Scientist: The surface this binder covers is mostly loops, rich in prolines and other nonpolar side chains, beside a helical stretch bearing glutamates. It belongs to a DUF4280 domain-containing protein from Planctomycetota.

The target is: MAGNAVNSGTSTIKCSYGSAPVPFLNVENPSYMVGETPGGTIGNAIPFTNIPTFGQCMCMDNPENAAFDETGVYAPCVPVTESWIPDEPNITFQGLPVLDKATKCMCDWGGEISVETASEIGDFVS

The starting minibinder, 64 residues with two helices at the interface, is: SEARKRELVRQMEEAFAELQKYDDLYIAYVIAGEMKKAEKARKIAEESWEKWKLAKREFLELLQ

In silico complex, binder last:
Amino acid sequence: MAGNAVNSGTSTIKCSYGSAPVPFLNVENPSYMVGETPGGTIGNAIPFTNIPTFGQCMCMDNPENAAFDETGVYAPCVPVTESWIPDEPNITFQGLPVLDKATKCMCDWGGEISVETASEIGDFVS
Amino acid sequence: SEARKRELVRQMEEAFAELQKYDDLYIAYVIAGEMKKAEKARKIAEESWEKWKLAKREFLELLQ
């Protein structure tokens, strides 16, 4: 459901060029809670910290895949991200739009990062 | 040389595997609330990423 909030450790995200989905993580500010774990805001877009790797990156526009034709080895999917694009920008926590099932984040190489599974808790609060 | 190219591919595969291992440990430690261990695992994963990139760069230089 589009309005379901994304929370840390329980919710999963995927990249359109990644080989595997991963948990979304919020370690920076646990004060916004969705169920028993922190919820996410658009600022939780830091590679490794908030967005673990998605396995292999199968995007040939990724410059780290430059050796693929000779090696057969894909680069790890370490996305280059800045911020999530909010679904409901008016639903905020401490001035930052919250993440829900319809929220997207774009990787600089053209990958779309989306929510695979969200919590069952709505993001109705603003 | 072909021997050096094969060694660099092995190094890339090893660094990828290390990155995946410590990225998985980071995830597990965050979920368990073990934040000091999580931070250590994240740093190792980031270092493995740098190792991967260095091996790839040297491989590409050998193709020139």

How should I read the outcomes?

Colleague: Structures and outcomes alike are computed, so they describe predicted interface quality with no measurement behind them. Each trial is built on the running best and compared with it.

Scientist: Is the effect of the binder swaps E13K, Y26V and K53R on affinity positive, negative, or null?

Colleague: Negative, by prediction. Y26, on helix 1, rests against target L25 and T49 and hydrogen-bonds to the T49 backbone. Valine loses that bond and most of the packing. Binder K13 settles against target V73, while R53 loosens the contact with target E64. Losing the tyrosine's reach is a plausible cause, though it isn't isolated.

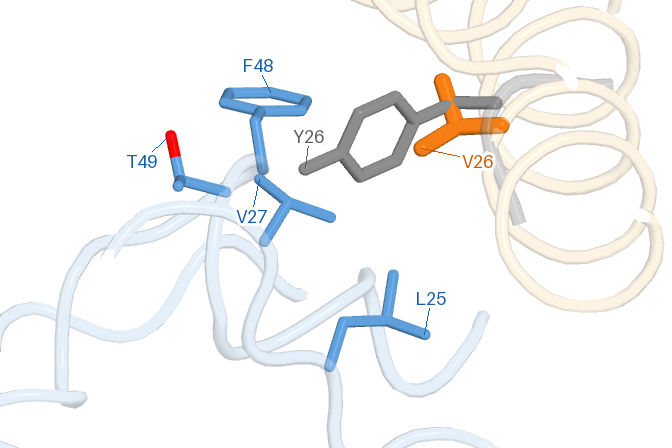
Y26V near target L25, V27, F48 and T49, with the old side chain gray, the new one orange and target residues blue. Dashes in these pictures mark polar contacts in a single prediction; the description keeps to bonds found in a majority of the models.

Scientist: Is it true that F16N, Q20N and L60K would leave binding unaffected?

Colleague: No, predicted binding drops. Binder F16 covers target Q56, A75 and P76, whereas asparagine keeps only P76. N20 remains peripheral. On helix 2, K60 gives up leucine's hold on target A66 and A67, and nearby binder K56 loses its salt bridge to target E64.

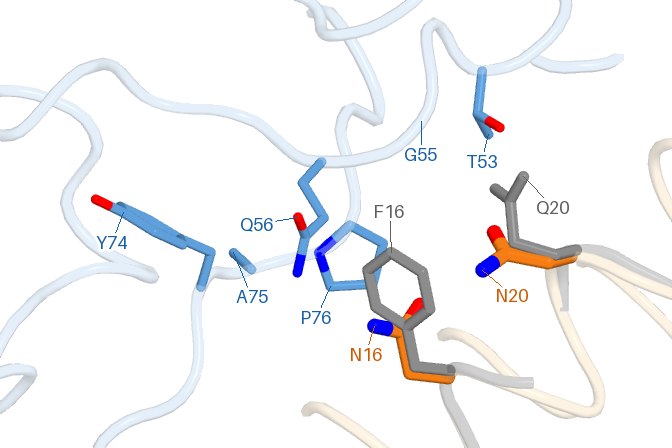
F16N and Q20N near target T53, G55, Q56, A75 and P76.

Scientist: So if I introduce E13R and F16N, does binding go down?

Colleague: No, it is expected to hold steady. N16 now hydrogen-bonds to the backbone of target Y74, R13 leans on target V73, and binder Q20 bonds to the target G55 backbone. These gains may offset the missing ring. The start remains the running best.

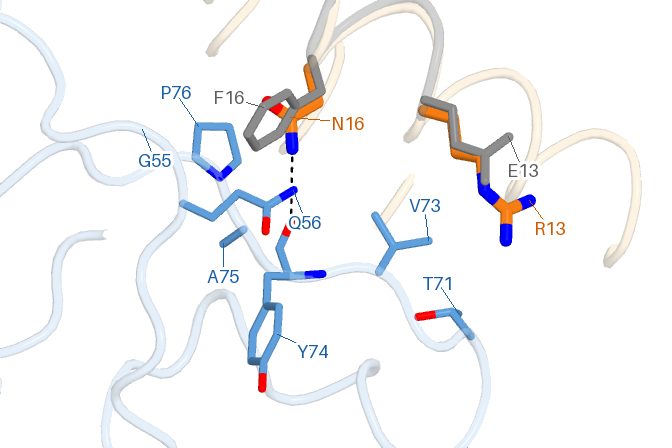
F16N and E13R near target V73, Y74, A75 and P76.

Scientist: True or false: E13Y, I27Y and F59S would boost affinity.

Colleague: False; predicted affinity falls sharply. Originally binder I27 sits against target P23 and P52, F59 lies on target E70 and T71, and E13 only grazes target V73. The variant cannot be placed reliably, so no new contacts explain the fall.

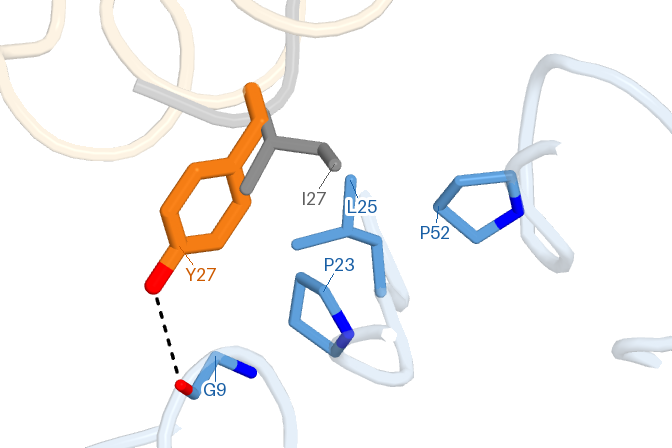
I27Y with target G9, P23, L25 and P52.

Scientist: How would you rate D23N with W52F?

Colleague: Neutral, most likely, in the prediction. N23 preserves aspartate's hydrogen bonds to target T53, suggesting that the negative charge is dispensable. On helix 2, F52 still covers target A75 and P76 while trading E64 for V73, so a smaller aromatic seems adequate. Neither swap is kept.

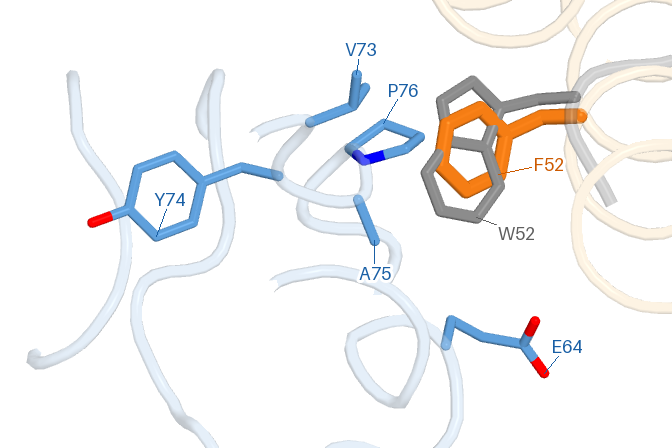
W52F near target E64, V73, A75 and P76.

Scientist: Is the variant with L19F and F59L a stronger binder than the running best?

Colleague: No, it is modelled as equivalent and isn't kept. F19 extends beyond target T53 and P76 to F48 and V78, but L59 largely lets go of the target helix. Binder D23 also loses its bond to the target T53 side chain. Gains and losses may cancel.

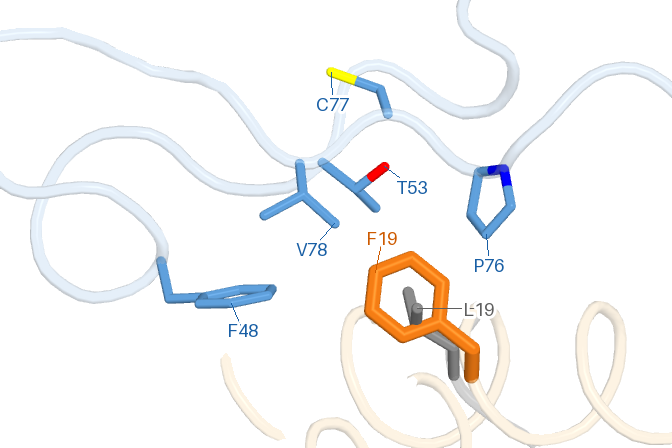
L19F near target F48, T53, P76 and V78.

Scientist: Do Q20R and L63F have a positive, negative, or null effect?

Colleague: Negative, as computed. Binder Q20 brushes target G55, while arginine finds no lasting partner. F63, at the end of helix 2, meets target E70 just as leucine does. These contacts don't explain the decline.

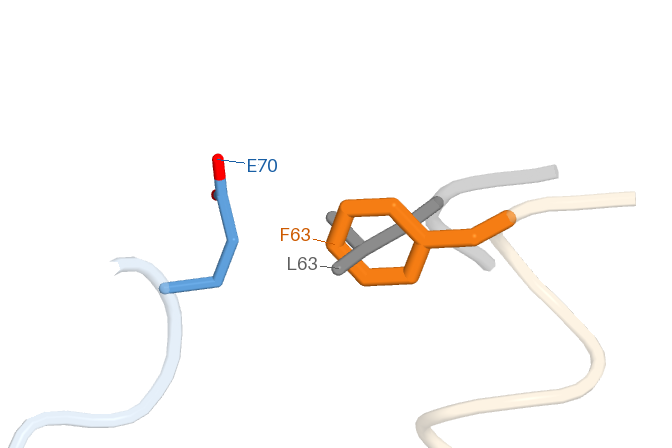
L63F beside target E70.

Scientist: Would F16Y and I27W leave binding unaffected?

Colleague: No, predicted binding drops steeply. Both swaps enlarge helix 1 side chains lying against target prolines, position 16 at P76 and position 27 at P23 and P52. Crowding is conceivable, but there is no trustworthy bound arrangement to confirm it.

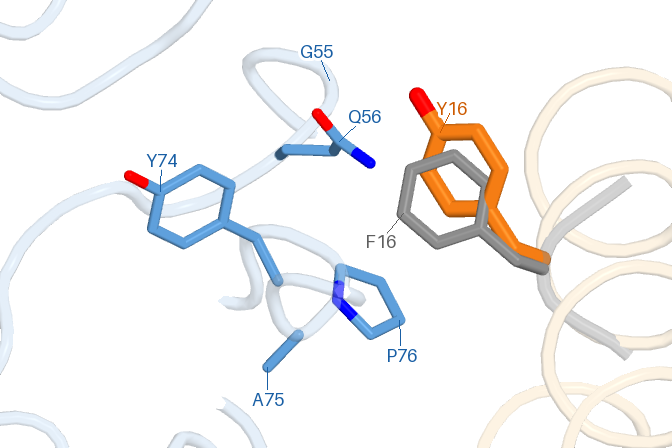
F16Y with target G55, Q56, A75 and P76.

Scientist: If I introduce V30K and K56P, does binding go down?

Colleague: Yes, the predicted drop is large, and the binder's placement becomes uncertain. V30K puts a charge where valine meets nonpolar target L25 and V27. K56P removes the salt bridge to target E64 and puts proline, which lacks a backbone hydrogen-bond donor, inside helix 2. Either could be responsible.

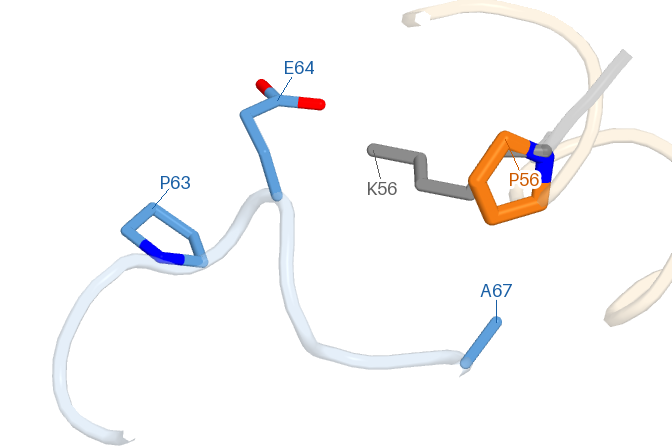
K56P, laid onto the earlier design's pose, near target P63, E64 and A67.

Scientist: True or false: F16Y, K53V and L60N would raise affinity.

Colleague: False; computed affinity goes down. Y16 keeps target Q56 and P76, exchanging A75 for G55. V53 no longer reaches target E64, and polar N60 only skims target A67. A looser fit between helix 2 and the target helix may be the cost.

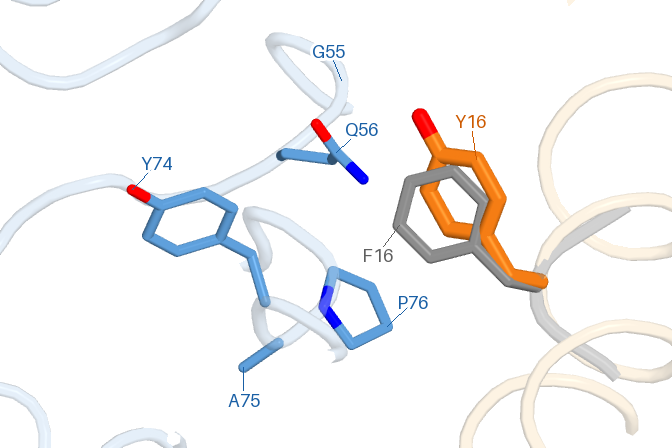
F16Y near target G55, Q56, Y74, A75 and P76.

Scientist: Rate M12K, D23I and I27Y as a modification.

Colleague: Harmful, the prediction suggests. I23 stays against target T53, but its hydrocarbon side chain cannot make aspartate's hydrogen bonds. K12 trades packing against target V73 for a salt bridge with D69. Y27 bonds to the target G9 backbone, so a large ring can be accommodated there. The new polar contacts apparently don't repay the losses.

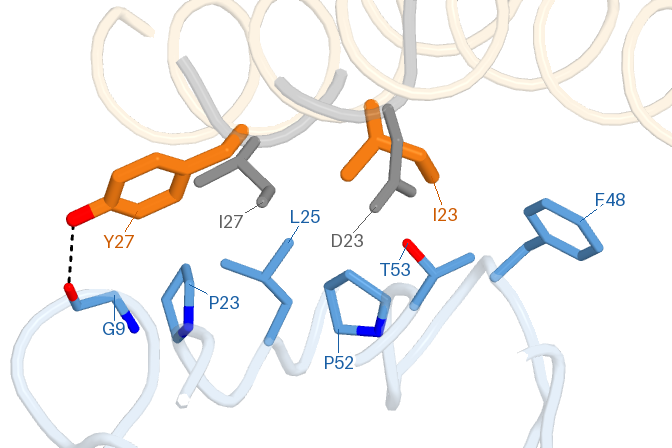
D23I and I27Y near target G9, P23, L25, F48, P52 and T53.

Scientist: Does Q20N with L60F make a stronger binder than the running best?

Colleague: No, it is predicted to be weaker. N20 only grazes target T53 and G55, while F60 keeps target A66 but loses A67. Binder D23 also drops its bond to the target T53 side chain. Leucine may fit those small alanines better, although Q20N accompanies the earlier L60K too and could share the blame.

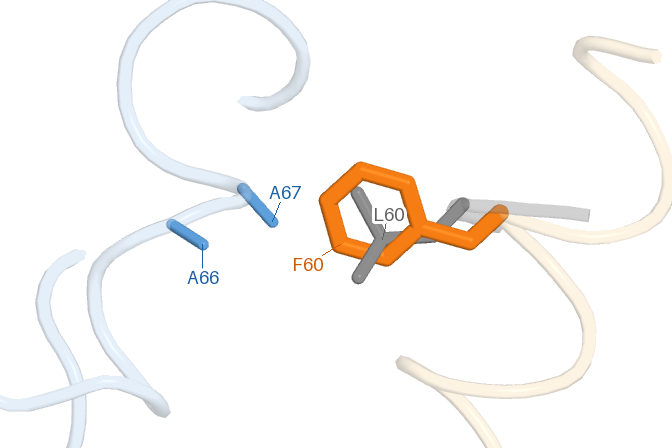
L60F beside target A66 and A67.

Scientist: Is the effect of D23Q, M35I and K53W positive, negative, or null?

Colleague: Positive, by prediction, and this becomes the running best. The longer Q23 hydrogen-bonds to the backbones of target F48 and T53, plausibly because its amide can both donate and accept. I35 eases away from target V27. W53 hydrogen-bonds to target E64, while binder K56 loses its salt bridge there. Glutamine's bridging is an appealing explanation, but the swaps come together.

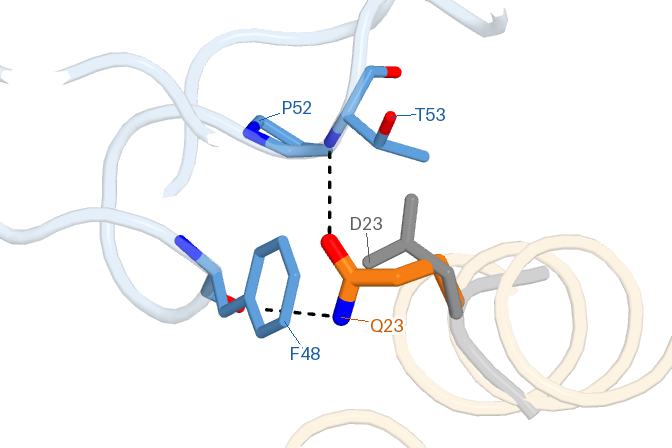
D23Q near target F48, P52 and T53.

Scientist: Is it true that R42K and W53R would leave binding unchanged?

Colleague: No, modelled binding rises, and both helix 2 swaps carry forward. K42 keeps arginine's contact with target F48 and T49 and adds a hydrogen bond to T49. R53 lies against target E64 in place of tryptophan's hydrogen bond, and binder K56 regains its salt bridge while giving up backbone bonds. Positive charge around that glutamate probably helps.

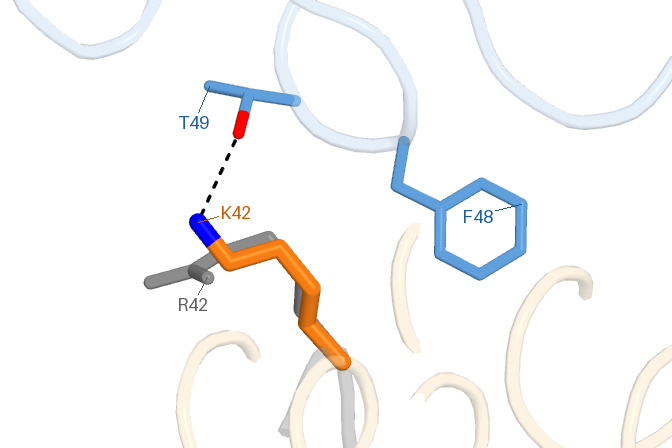
R42K beside target F48 and T49.

Scientist: So if I introduce Q20H and L60V, does binding go down?

Colleague: Yes, it is expected to drop. H20 turns a glancing contact into a hydrogen bond to the target G55 backbone, but the shorter V60 loses target A66 and scarcely reaches A67. The lost packing may outweigh the added bond.

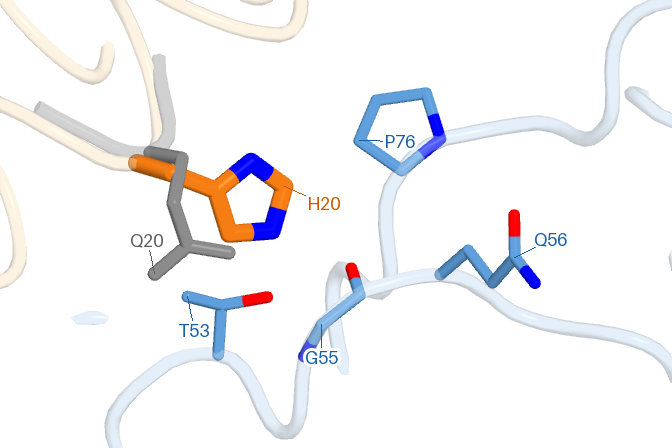
Q20H near target T53, G55, Q56 and P76.

Scientist: True or false: Q20E, W52Y and K56R would boost affinity.

Colleague: False; predicted affinity declines. E20 stays marginal, and Y52 keeps target A75 and P76 but loses E64. R56 preserves the salt bridge to target E64 and adds a bond to the P63 backbone. The contacts offer no clear culprit.

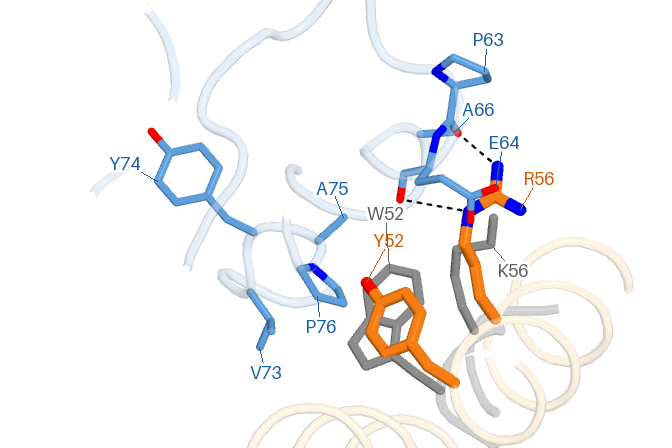
W52Y and K56R near target P63, E64, A75 and P76.

Scientist: How do you rate Q23A with L60M?

Colleague: Most likely harmful, as modelled. A23 loses glutamine's bonds to the backbones of target F48 and T53, along with most of its packing. M60 still covers target A66 and A67, so the contacts point toward position 23 without proving it.

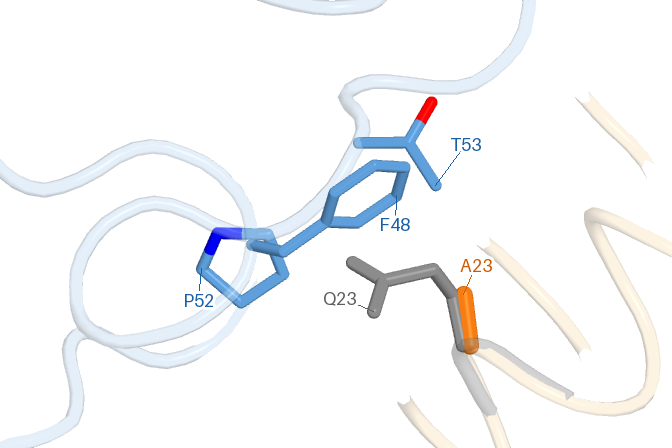
Q23A near target F48, P52 and T53.

Scientist: Is the variant with V9F and W49F stronger than the running best?

Colleague: Yes, it is predicted to be stronger, and both swaps are kept. On helix 1, F9 meets target V73, where valine meets T71. On helix 2, F49 retains tryptophan's contacts with target E64, P76 and V78. Phenylalanine may fit these largely nonpolar spots better, but neither swap is isolated. Binder Q23 loses its bond to the target F48 backbone, so that bond seems dispensable.

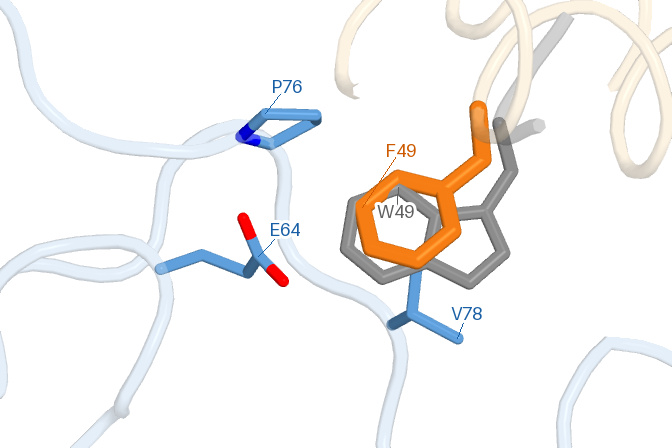
W49F near target E64, P76 and V78.

Scientist: Are F16V, Q23D and Y26H together positive, negative, or null?

Colleague: Negative, in the prediction. V16 keeps only target P76. D23 still bonds to the target T53 backbone but trades F48 for P52. H26 loses target L25, F48 and the backbone bond to T49. All three side chains shrink, which probably leaves helix 1 covering the loops less well.

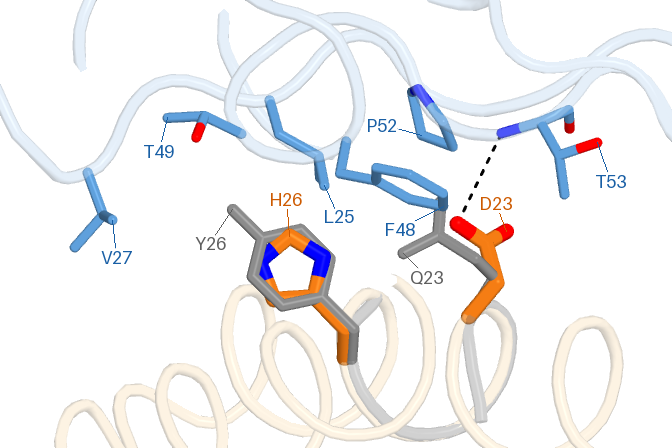
Q23D and Y26H near target L25, F48, T49, P52 and T53.

Scientist: Which design comes out best overall?

Colleague: The one carrying V9F, D23Q, M35I, R42K, W49F and K53R relative to the start. Its predicted binding is far better, and its interface is modelled with confidence.

Its sequence is: SEARKRELFRQMEEAFAELQKYQDLYIAYVIAGEIKKAEKAKKIAEESFEKWRLAKREFLELLQ

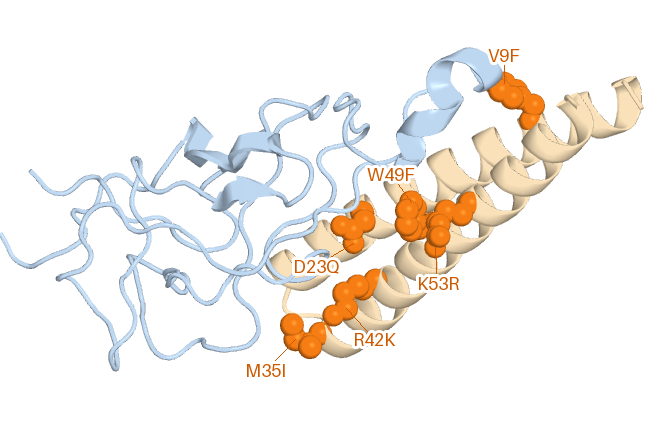
The whole final complex, with the target pale blue, the binder pale orange and side chains that differ from the start as orange spheres.

Scientist: What does this target want from a binder?

Colleague: The predictions favor nonpolar cover for its loops, anchored by hydrogen bonds to their backbone. On helix 1, that means glutamine at 23 reaching target T53, tyrosine at 26 reaching target T49, and aliphatic side chains at 27 and 30 around target L25. Binder aromatics at 9, 16, 49 and 52 cover the target stretch from V73 to V78, though asparagine at 16 is tolerated alongside E13R.

On helix 2, they favor K42 bonding to target T49, R53 and K56 forming salt bridges with target E64, and F59 and L60 against the target helix.

They disfavor variants that shorten Y26, remove hydrogen bonding at 23, put bulky rings at 27, or combine a charge at 30 with proline at 56. Every trial replacing binder Q20 or L60 also fares worse. Because all the swaps come in groups, these preferences for individual positions remain inferences.